# Editing an antibody against a Mesorhizobium CBS domain-containing protein

The starting design was an antibody Fv, its heavy chain (HC) and light chain (LC) set against a mostly helical surface of a CBS domain-containing protein from Mesorhizobium.

Target sequence, possibly a single domain: MKSQAVLKPLTTARELVEAAIHFIPVGSIVSVRDIVAAVRKADPDLQVTDCELVETIMDRATLHGQFVCFDLRQV

Starting design: VH: EVQLVQSGAEVKKPGESLKISCKGSGYRFSYYYTGWVRQMPGKGLEWMGIINAALGIIRYSPSFQGQVTISADKSITTAYLQWSSLKASDTAMYYCARFITDGRTGWFDLWGQGTLVTVSS VL: DIVMTQTPLSSPVTLGQPASISCRSSQSLLKPSGYNSLSWLQQRPGQPPRLLIYEASNRFSGVPDRFSGSGAGTDFTLKISRVEAEDVGVYYCMQDYDGTITFGGGTKVEIK

Backbone model:
């Protein structure tokens, strides 16, 4: 049985990612690095891995007709 | 209680600077955008821009880009709208509003009471 | 910018009778997700706006069921099934489709 604590961080990550990409136009490129940085800044205590966060970014950006640039490790 | 409370009415002269505020309370300010909307006397609503300081995201309406500065201080859950040099045509009611998205669309669900700005010589 | 055109400009209505407000956009508001990015606001005299309808047809919490939204793409309608005195005010449609937000010009509902 999954705990509510595990489901809550992934739900929070999805909500923050959705907010972060909402005003990026359809057909635009979404920077993984920029969205990860924005989400971590908004909730520094968010208990999700970078891998989980990248997966969330991919899923939500693709659903909204956006393209993804996998640039997380370029800093 | 969930609310947006704006700073009080302002009477200014052309050329003066001004910064008005919008304080959100009763909700996770960091999770939401705050937008600014102008209503000139007897006119409709005009979107000026939107901010989420926690995400580090600001968007301006093309009509207001370079005309105003939108900022926020997330530590006191407050958004700001600022002019460096007011014009008489800036006389209007200014509303702040909380922007909600469900991952599909977005809307303003909570509105401040408005700040009347009067600019006259 | 997406231009939002509302008709009529003014809608005088007898108490208890229906009102219908039209909003047309200069381009489709249908997002790839299949949802229309249109909402309706009410501004009573001397008050800030308040949300009535989001996603074209979903009634916001606390909004009476006499308010309904319909339409898709470029053509949307707000209906008030039985106008009450408290419904006097200006109604705005709003879009948030593609990186910007724009409002319709407003429709004034008043009692005749």
């Amino acid at each position: 049985m999954k705990s509510q604590a595990v489901l809550k961080p992934l739900t929070t990550a999805r909500e923050l990612v959705e907010a972060a990409i909402h005003f990026i136009p359809v057909g635009s490129i979404v920077s993984v690095r920029d969205i990860v940085a924005a989400v971590r800044k908004a909730d520094p205590d968010l208990q999700v891995t970078d891998c989980e966060l990248v997966e969330t970014i991919m899923d939500r950006a693709t659903l909204h007709g956006q393209f993804v640039c996998f640039d997380l490790r370029q800093v | 209680e969930v609310q947006l409370v704006q700073s009080g009415a302002e009477v200014k002269k052309p050329g003066e600077s001004l910064k008005i505020s919008c304080k959100g309370s009763g909700y996770r300010f960091s999770y939401y955008y705050t937008g600014w909307v102008r209503q000139m006397p007897g006119k409709g609503l005009e979107w000026m821009g939107i901010i989420n300081a926690a995400l580090g995201i600001i968007r301006y309406s093309p009509s207001f880009q370079g005309q105003v500065t939108i900022s926020a201080d997330k530590s006191i859950t407050t958004a700001y709208l600022q002019w460096s040099s007011l014009k008489a045509s800036d006389t209007a009611m200014y509303y702040c509003a909380r922007f909600i998205t469900d991952g599909r669309t977005g809307w303003f669900d909570l509105w401040g009471q408005g700040t009347l700005v009067t600019v006259s010589s | 910018d997406i231009v939002m055109t509302q008709t009529p400009l003014s809608s005088p209505v007898t108490l208890g009778q229906p009102a219908s407000i039209s909003c047309r956009s200069s381009q489709s508001l249908l997002k790839p997700s299949g949802y229309n990015s249109l909402s309706w606001l009410q501004q009573r005299p001397g008050q800030p706006p308040r949300l009535l309808i989001y996603e074209a047809s979903n009634r916001f919490s606390g909004v009476p069921d006499r308010f309904s939204g319909s339409g898709a793409g470029t053509d949307f309608t707000l209906k008030i099934s039985r106008v009450e005195a408290e419904d006097v005010g200006v109604y705005y449609c709003m879009q948030d489709y593609d990186g910007t937000i724009t409002f319709g010009g407003g429709t004034k509902v008043e009692i005749k």

All structures here were computed, so every effect on binding is a prediction rather than a measurement. Numbering runs sequentially along each chain, not by an antibody scheme.

Target Phe23 lay among HC Tyr33, Ile50, Arg59 and Phe99 and LC Ile101, while neighboring target His22 hydrogen-bonded to LC Asp96. HC Leu55 covered a patch formed by target Ala19, Ala20, Ala38 and Ala42, and HC Tyr31 rested on target Thr12 and Leu16. Each trial edited the best design so far, called the parent.

## Trial 1: asparagine in place of HC Gly103

With asparagine in place of HC Gly103, in CDR-H3, the modelled interaction got stronger, and the edit was kept. Glycine's backbone had hydrogen-bonded to target His64. Asparagine bonded to target Arg60 and, through its backbone, to Glu18, while HC Asp102 gained a salt bridge to target Arg14. These polar links probably outweighed the loss of LC Asp98's contacts with target Pro25 and Val26.

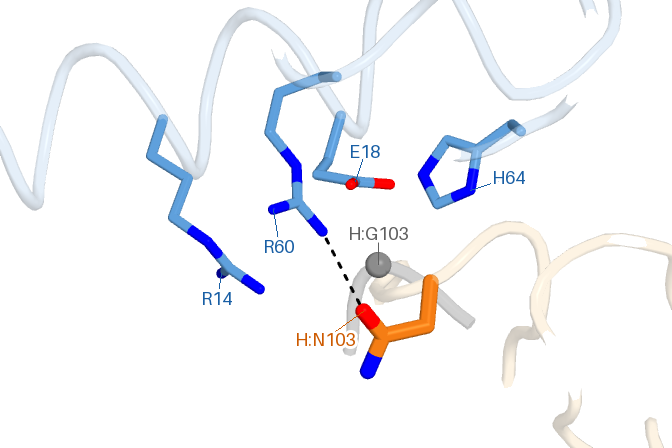
Asparagine (orange) in place of HC Gly103 (gray), with target Arg14, Glu18, Arg60 and His64 in blue. Dashes in these pictures mark polar contacts in a single prediction; only those that persist from model to model count as bonds in the text.

## Trial 2: isoleucine in place of HC Tyr33

Isoleucine in place of HC Tyr33 left predicted binding about the same, so the parent stayed. This CDR-H1 position lost its hydrogen bond to the backbone of target Ala19 but still leaned on Ala19 and Phe23, suggesting that nonpolar contact was its main contribution.

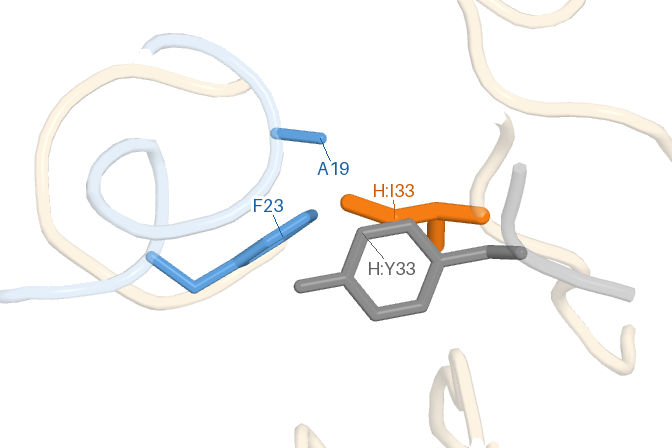
Isoleucine in place of HC Tyr33, beside target Ala19 and Phe23.

## Trial 3: glycine in place of HC Arg104

The calculation favored glycine in place of HC Arg104, and this became the parent. Arginine had lain against target His64 and hydrogen-bonded to Gln66 and the Ile24 backbone. Glycine instead bonded to His64 through its own backbone, while HC Asn103 settled onto target Leu63 and LC Pro32 onto target Gly65. Removing a bulky side chain, even a well-connected one, may have let the loops sit closer.

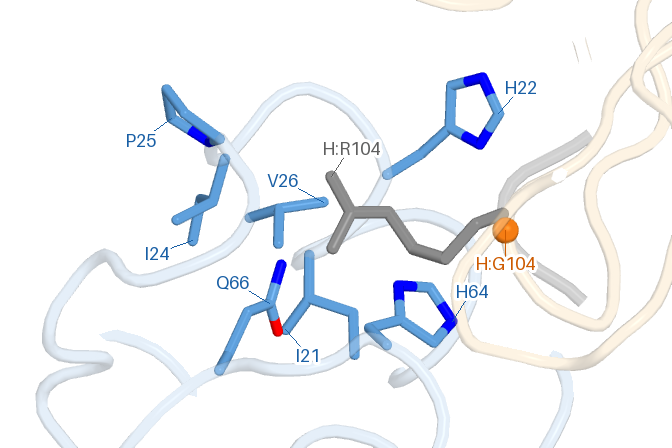
Glycine in place of HC Arg104, with target residues including Ile24, His64 and Gln66.

## Trial 4: alanine in place of HC Ser30, histidine in place of HC Asn52

Alanine in place of HC Ser30, together with histidine in place of HC Asn52, made the design more likely to bind, by the model. Both were carried forward. Serine had grazed target Leu16 and Ala42, whereas alanine made no lasting contact. Histidine brushed target Leu16 and Ala19, where asparagine had had no steady partner. Elsewhere, HC Arg28 gained a hydrogen bond to target Thr12 and no longer sat near the like charge of target Lys8. The benefit may have been indirect, and neither edit could be credited alone.

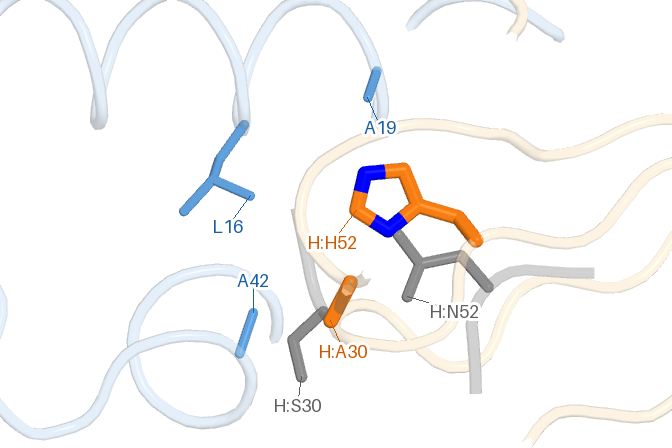
Alanine in place of HC Ser30 and histidine in place of HC Asn52, with target Leu16, Ala19 and Ala42.

## Trial 5: alanine in place of HC Tyr32

The calculation was indifferent to alanine in place of HC Tyr32, and the parent stood. Tyrosine had rested on target Glu15 and hydrogen-bonded to it, while alanine fell short. That contact apparently added little.

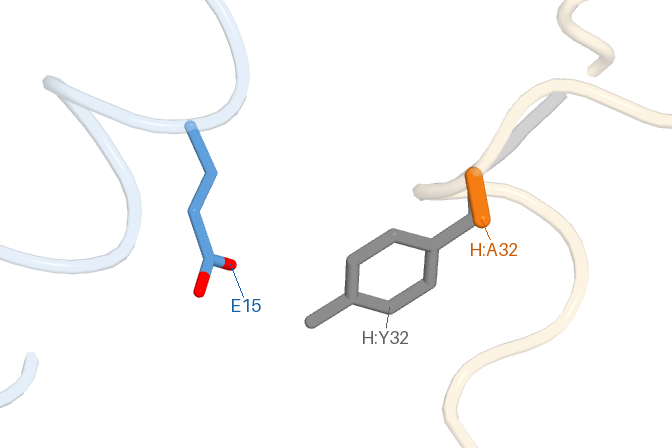
Alanine in place of HC Tyr32, with target Glu15.

## Trial 6: isoleucine in place of HC Leu55

With isoleucine in place of HC Leu55, in CDR-H2, the modelled interaction held level, and leucine stayed. The differently branched side chain kept target Ala19 and Ala20 but exchanged Ala38 and Ala42 for Leu16, seemingly an even trade of hydrophobic surface.

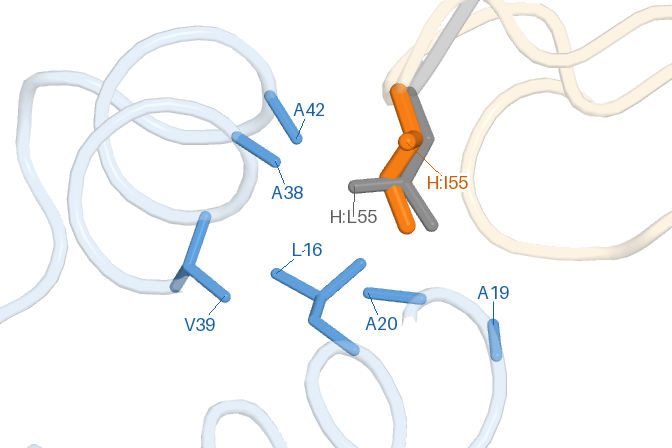
Isoleucine in place of HC Leu55, with target Leu16, Ala19, Ala20, Ala38, Val39 and Ala42.

## Trial 7: leucine in place of HC His52

Leucine in place of HC His52 was disfavored by the calculation and dropped. Histidine had lightly touched target Leu16 and Ala19, and leucine only skimmed Ala19, although HC Phe99 regained contact with target Phe23. These contacts did not explain the result. Histidine's shape or polarity may have suited the surrounding loops better.

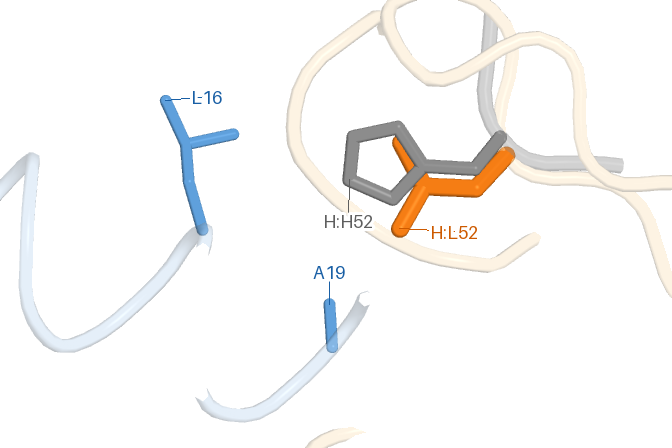
Leucine in place of HC His52, near target Leu16 and Ala19.

## Trial 8: phenylalanine in place of HC Leu55, alanine in place of HC Thr105

Combining phenylalanine in place of HC Leu55 with alanine in place of HC Thr105 made no clear difference to predicted binding, and neither was kept. The ring covered leucine's alanine patch and also reached target Leu16 and Val39. At HC position 105, both old and new residues merely grazed target His22.

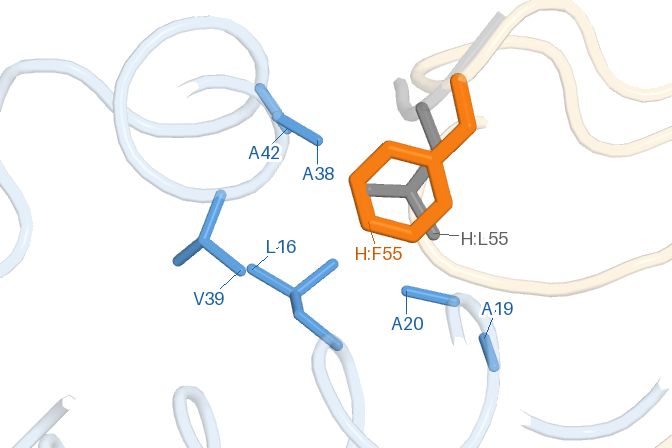
Phenylalanine in place of HC Leu55, with target Leu16, Ala19, Ala20, Ala38, Val39 and Ala42.

## Trial 9: phenylalanine in place of HC Leu55

On its own, phenylalanine in place of HC Leu55 was neither favored nor disfavored by the calculation, leaving the parent intact. It again added target Leu16 and Val39, while HC Arg28 lost its bond to target Thr12. With leucine, isoleucine and phenylalanine faring alike, the patch seemed to accept several hydrophobic shapes without rewarding extra bulk.

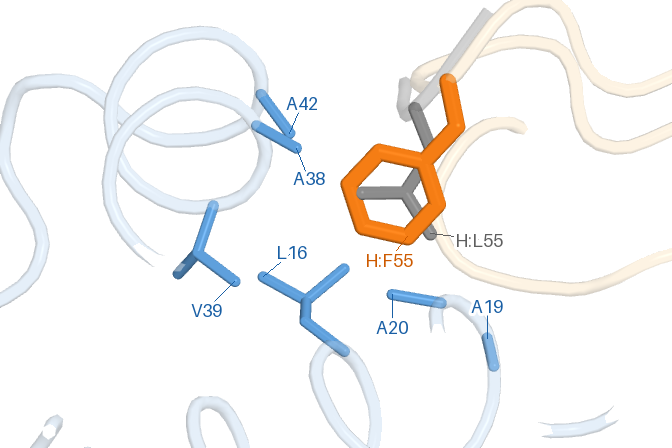
Phenylalanine in place of HC Leu55, among target residues including Leu16, Ala19 and Val39.

## Trial 10: arginine in place of LC Ser33

Arginine in place of LC Ser33 left the design about as likely to bind, by the model, and was not adopted. Serine, in CDR-L1, had touched target Leu63 and shared a backbone-to-backbone hydrogen bond with it. Arginine lost that bond but formed a salt bridge with target Asp59 and hydrogen bonds to its backbone and to Thr62. It also approached positively charged target Arg60, whose bond to HC Asn103 disappeared, as did the bond between HC Gly104 and target His64. Gains and losses plausibly cancelled.

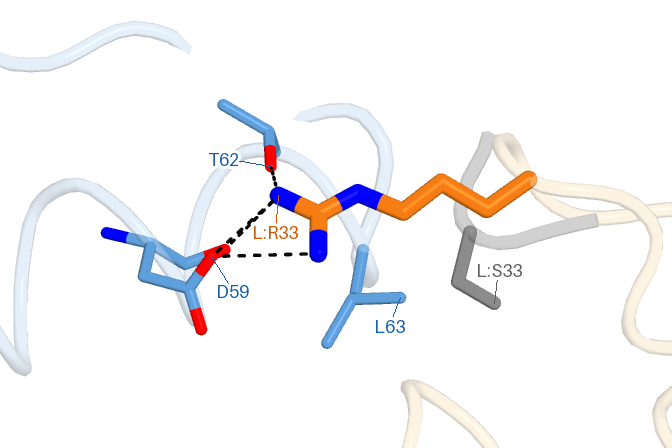
Arginine in place of LC Ser33, with target Asp59, Thr62 and Leu63 and the old binder superimposed on the new pose.

## Trial 11: glycine in place of HC Asp102

The modelled interaction hardly moved with glycine in place of HC Asp102, so aspartate remained. Salt bridges to target Arg14 and Arg60 vanished, but so did the close approach of a negative charge to target Glu18, which glycine just brushed. On this mixed-charge surface, relief from repulsion may have offset the lost attraction.

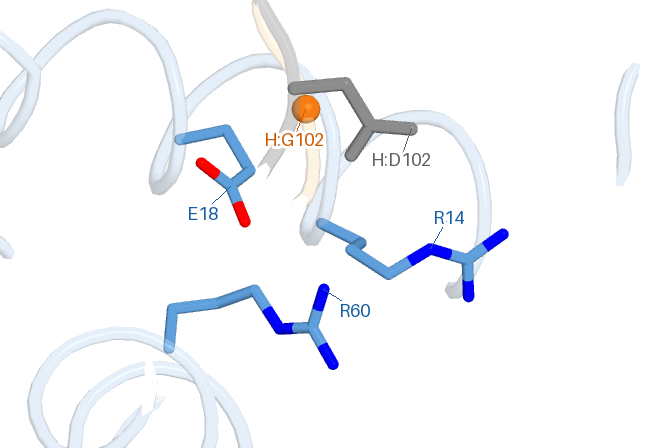
Glycine in place of HC Asp102, with target Arg14, Glu18 and Arg60.

## Trial 12: leucine in place of HC Gly104, histidine in place of LC Asp96

With leucine in place of HC Gly104 and histidine in place of LC Asp96, the modelled interaction got weaker, and the parent stayed. Leucine pressed against target Ile21 and His64, and its backbone bonded to Glu18 instead of His64. Histidine kept aspartate's hydrogen bond to target His22 and added packing against His22 and Phe23. Meanwhile, HC Asp102 lost its salt bridge to target Arg14. Bulk at HC position 104 may have displaced the loop, consistent with glycine outperforming arginine there, but either edit could have been responsible.

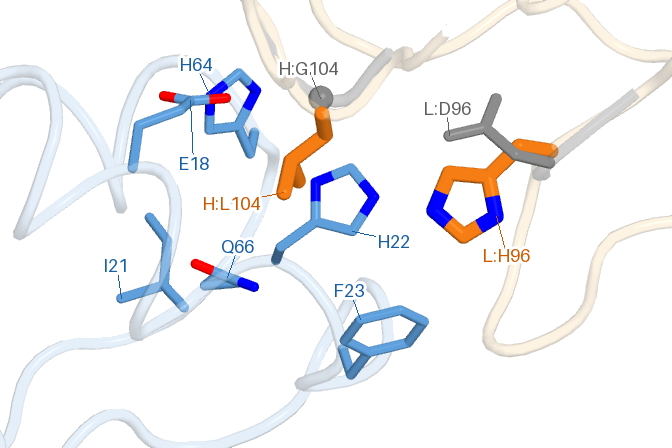
Leucine in place of HC Gly104 and histidine in place of LC Asp96, with target residues including Glu18, Ile21, His22, Phe23 and His64.

## Trial 13: phenylalanine in place of HC Tyr31

Phenylalanine in place of HC Tyr31 was neutral in the calculation and was set aside. The ring still lay on target Thr12, Leu16 and Asp43, but without a hydroxyl it could not hydrogen-bond to Asp43. HC Arg28 also lost its bond to target Thr12. Neither bond appeared essential.

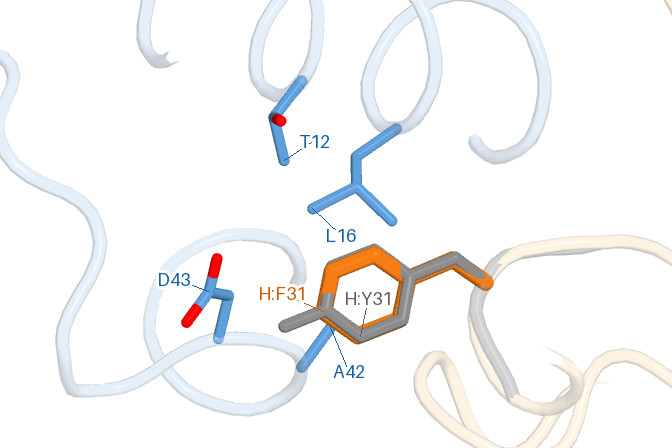
Phenylalanine in place of HC Tyr31, with target Thr12, Leu16, Ala42 and Asp43.

## Trial 14: phenylalanine in place of HC Tyr33

Predicted binding was much the same with phenylalanine in place of HC Tyr33, and tyrosine was retained. Like isoleucine, phenylalanine kept the packing against target Ala19 and Phe23 without the bond to Ala19's backbone, a more direct sign that the hydroxyl was dispensable.

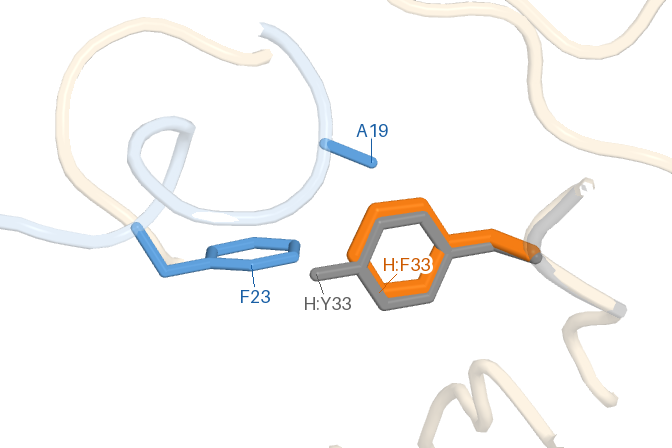
Phenylalanine in place of HC Tyr33, beside target Ala19 and Phe23.

## Trial 15: histidine in place of HC Tyr32

Histidine in place of HC Tyr32 roughly tied with the parent in the model and did not replace it. Although aromatic and able to hydrogen-bond, histidine did not maintain tyrosine's contact with target Glu15, echoing the alanine result.

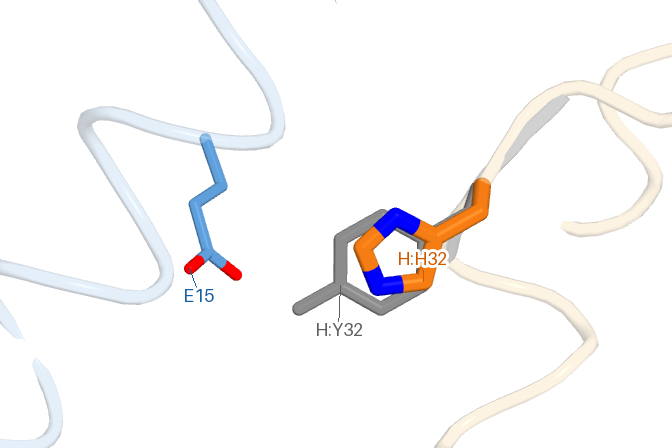
Histidine in place of HC Tyr32, with target Glu15.

## Trial 16: glutamate in place of HC Tyr32

Glutamate in place of HC Tyr32 left the modelled interaction essentially unchanged, and the parent stood. A like charge now sat near target Glu15 where there had been a hydrogen bond. Repulsion might have been expected to hurt, so this position probably had little influence.

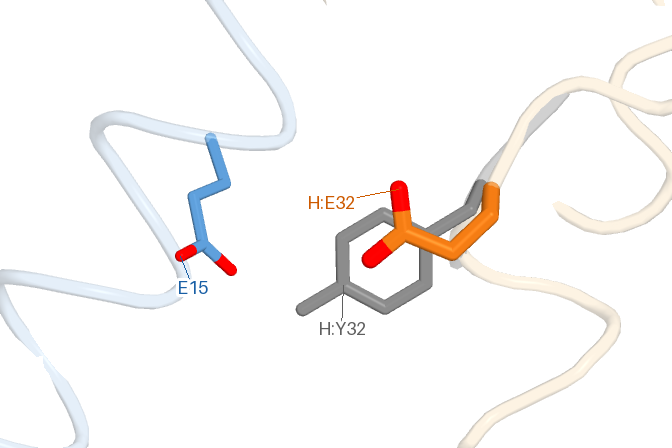
Glutamate in place of HC Tyr32, with target Glu15.

## Trial 17: proline in place of LC Gly99

The calculation showed no clear preference for proline in place of LC Gly99, so glycine stayed. Both residues only skimmed target Phe23, and this part of CDR-L3 apparently tolerated a stiffer backbone.

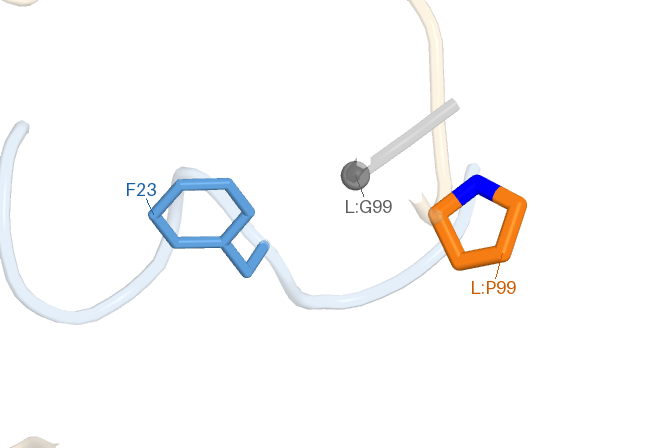
Proline in place of LC Gly99, near target Phe23.

## The final design

The best design overall came from trial 4: VH: EVQLVQSGAEVKKPGESLKISCKGSGYRFAYYYTGWVRQMPGKGLEWMGIIHAALGIIRYSPSFQGQVTISADKSITTAYLQWSSLKASDTAMYYCARFITDNGTGWFDLWGQGTLVTVSS VL: DIVMTQTPLSSPVTLGQPASISCRSSQSLLKPSGYNSLSWLQQRPGQPPRLLIYEASNRFSGVPDRFSGSGAGTDFTLKISRVEAEDVGVYYCMQDYDGTITFGGGTKVEIK

It carried alanine in place of HC Ser30, histidine in place of HC Asn52, asparagine in place of HC Gly103 and glycine in place of HC Arg104. By the model, it was far more likely to bind than the start, and its interface was predicted with confidence.

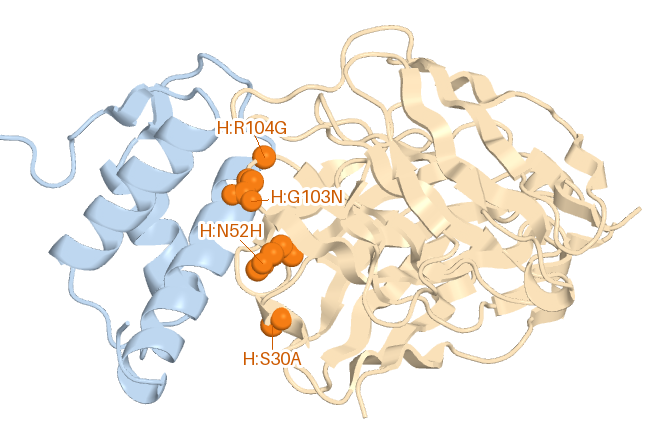
The final complex, with the target pale blue, the binder pale orange and side chains that differ from the start as orange spheres.

## What this target wants from a binder

The predictions favored a CDR-H3 with polar asparagine at HC 103, meeting target Glu18, Arg60 and Leu63, and glycine at HC 104, its backbone bonded to target His64. They also favored alanine at HC 30 and histidine at HC 52 as a pair.

The modelled packing rested on HC 33, 50 and 59 around target Phe23, an aromatic ring at HC 31, and HC 55 over the alanine patch. Several sizeable hydrophobic side chains served equally at HC 33 and 55, and HC 32 tolerated everything tried. LC Pro32, Ser33 and Asp96 completed the site at target His64, Leu63 and His22.

The predictions argued against leucine at HC 52, arginine at HC 104, and leucine at HC 104 combined with histidine at LC 96. Larger side chains that reached more of the target were not reliably favored, particularly when neighboring bonds gave way.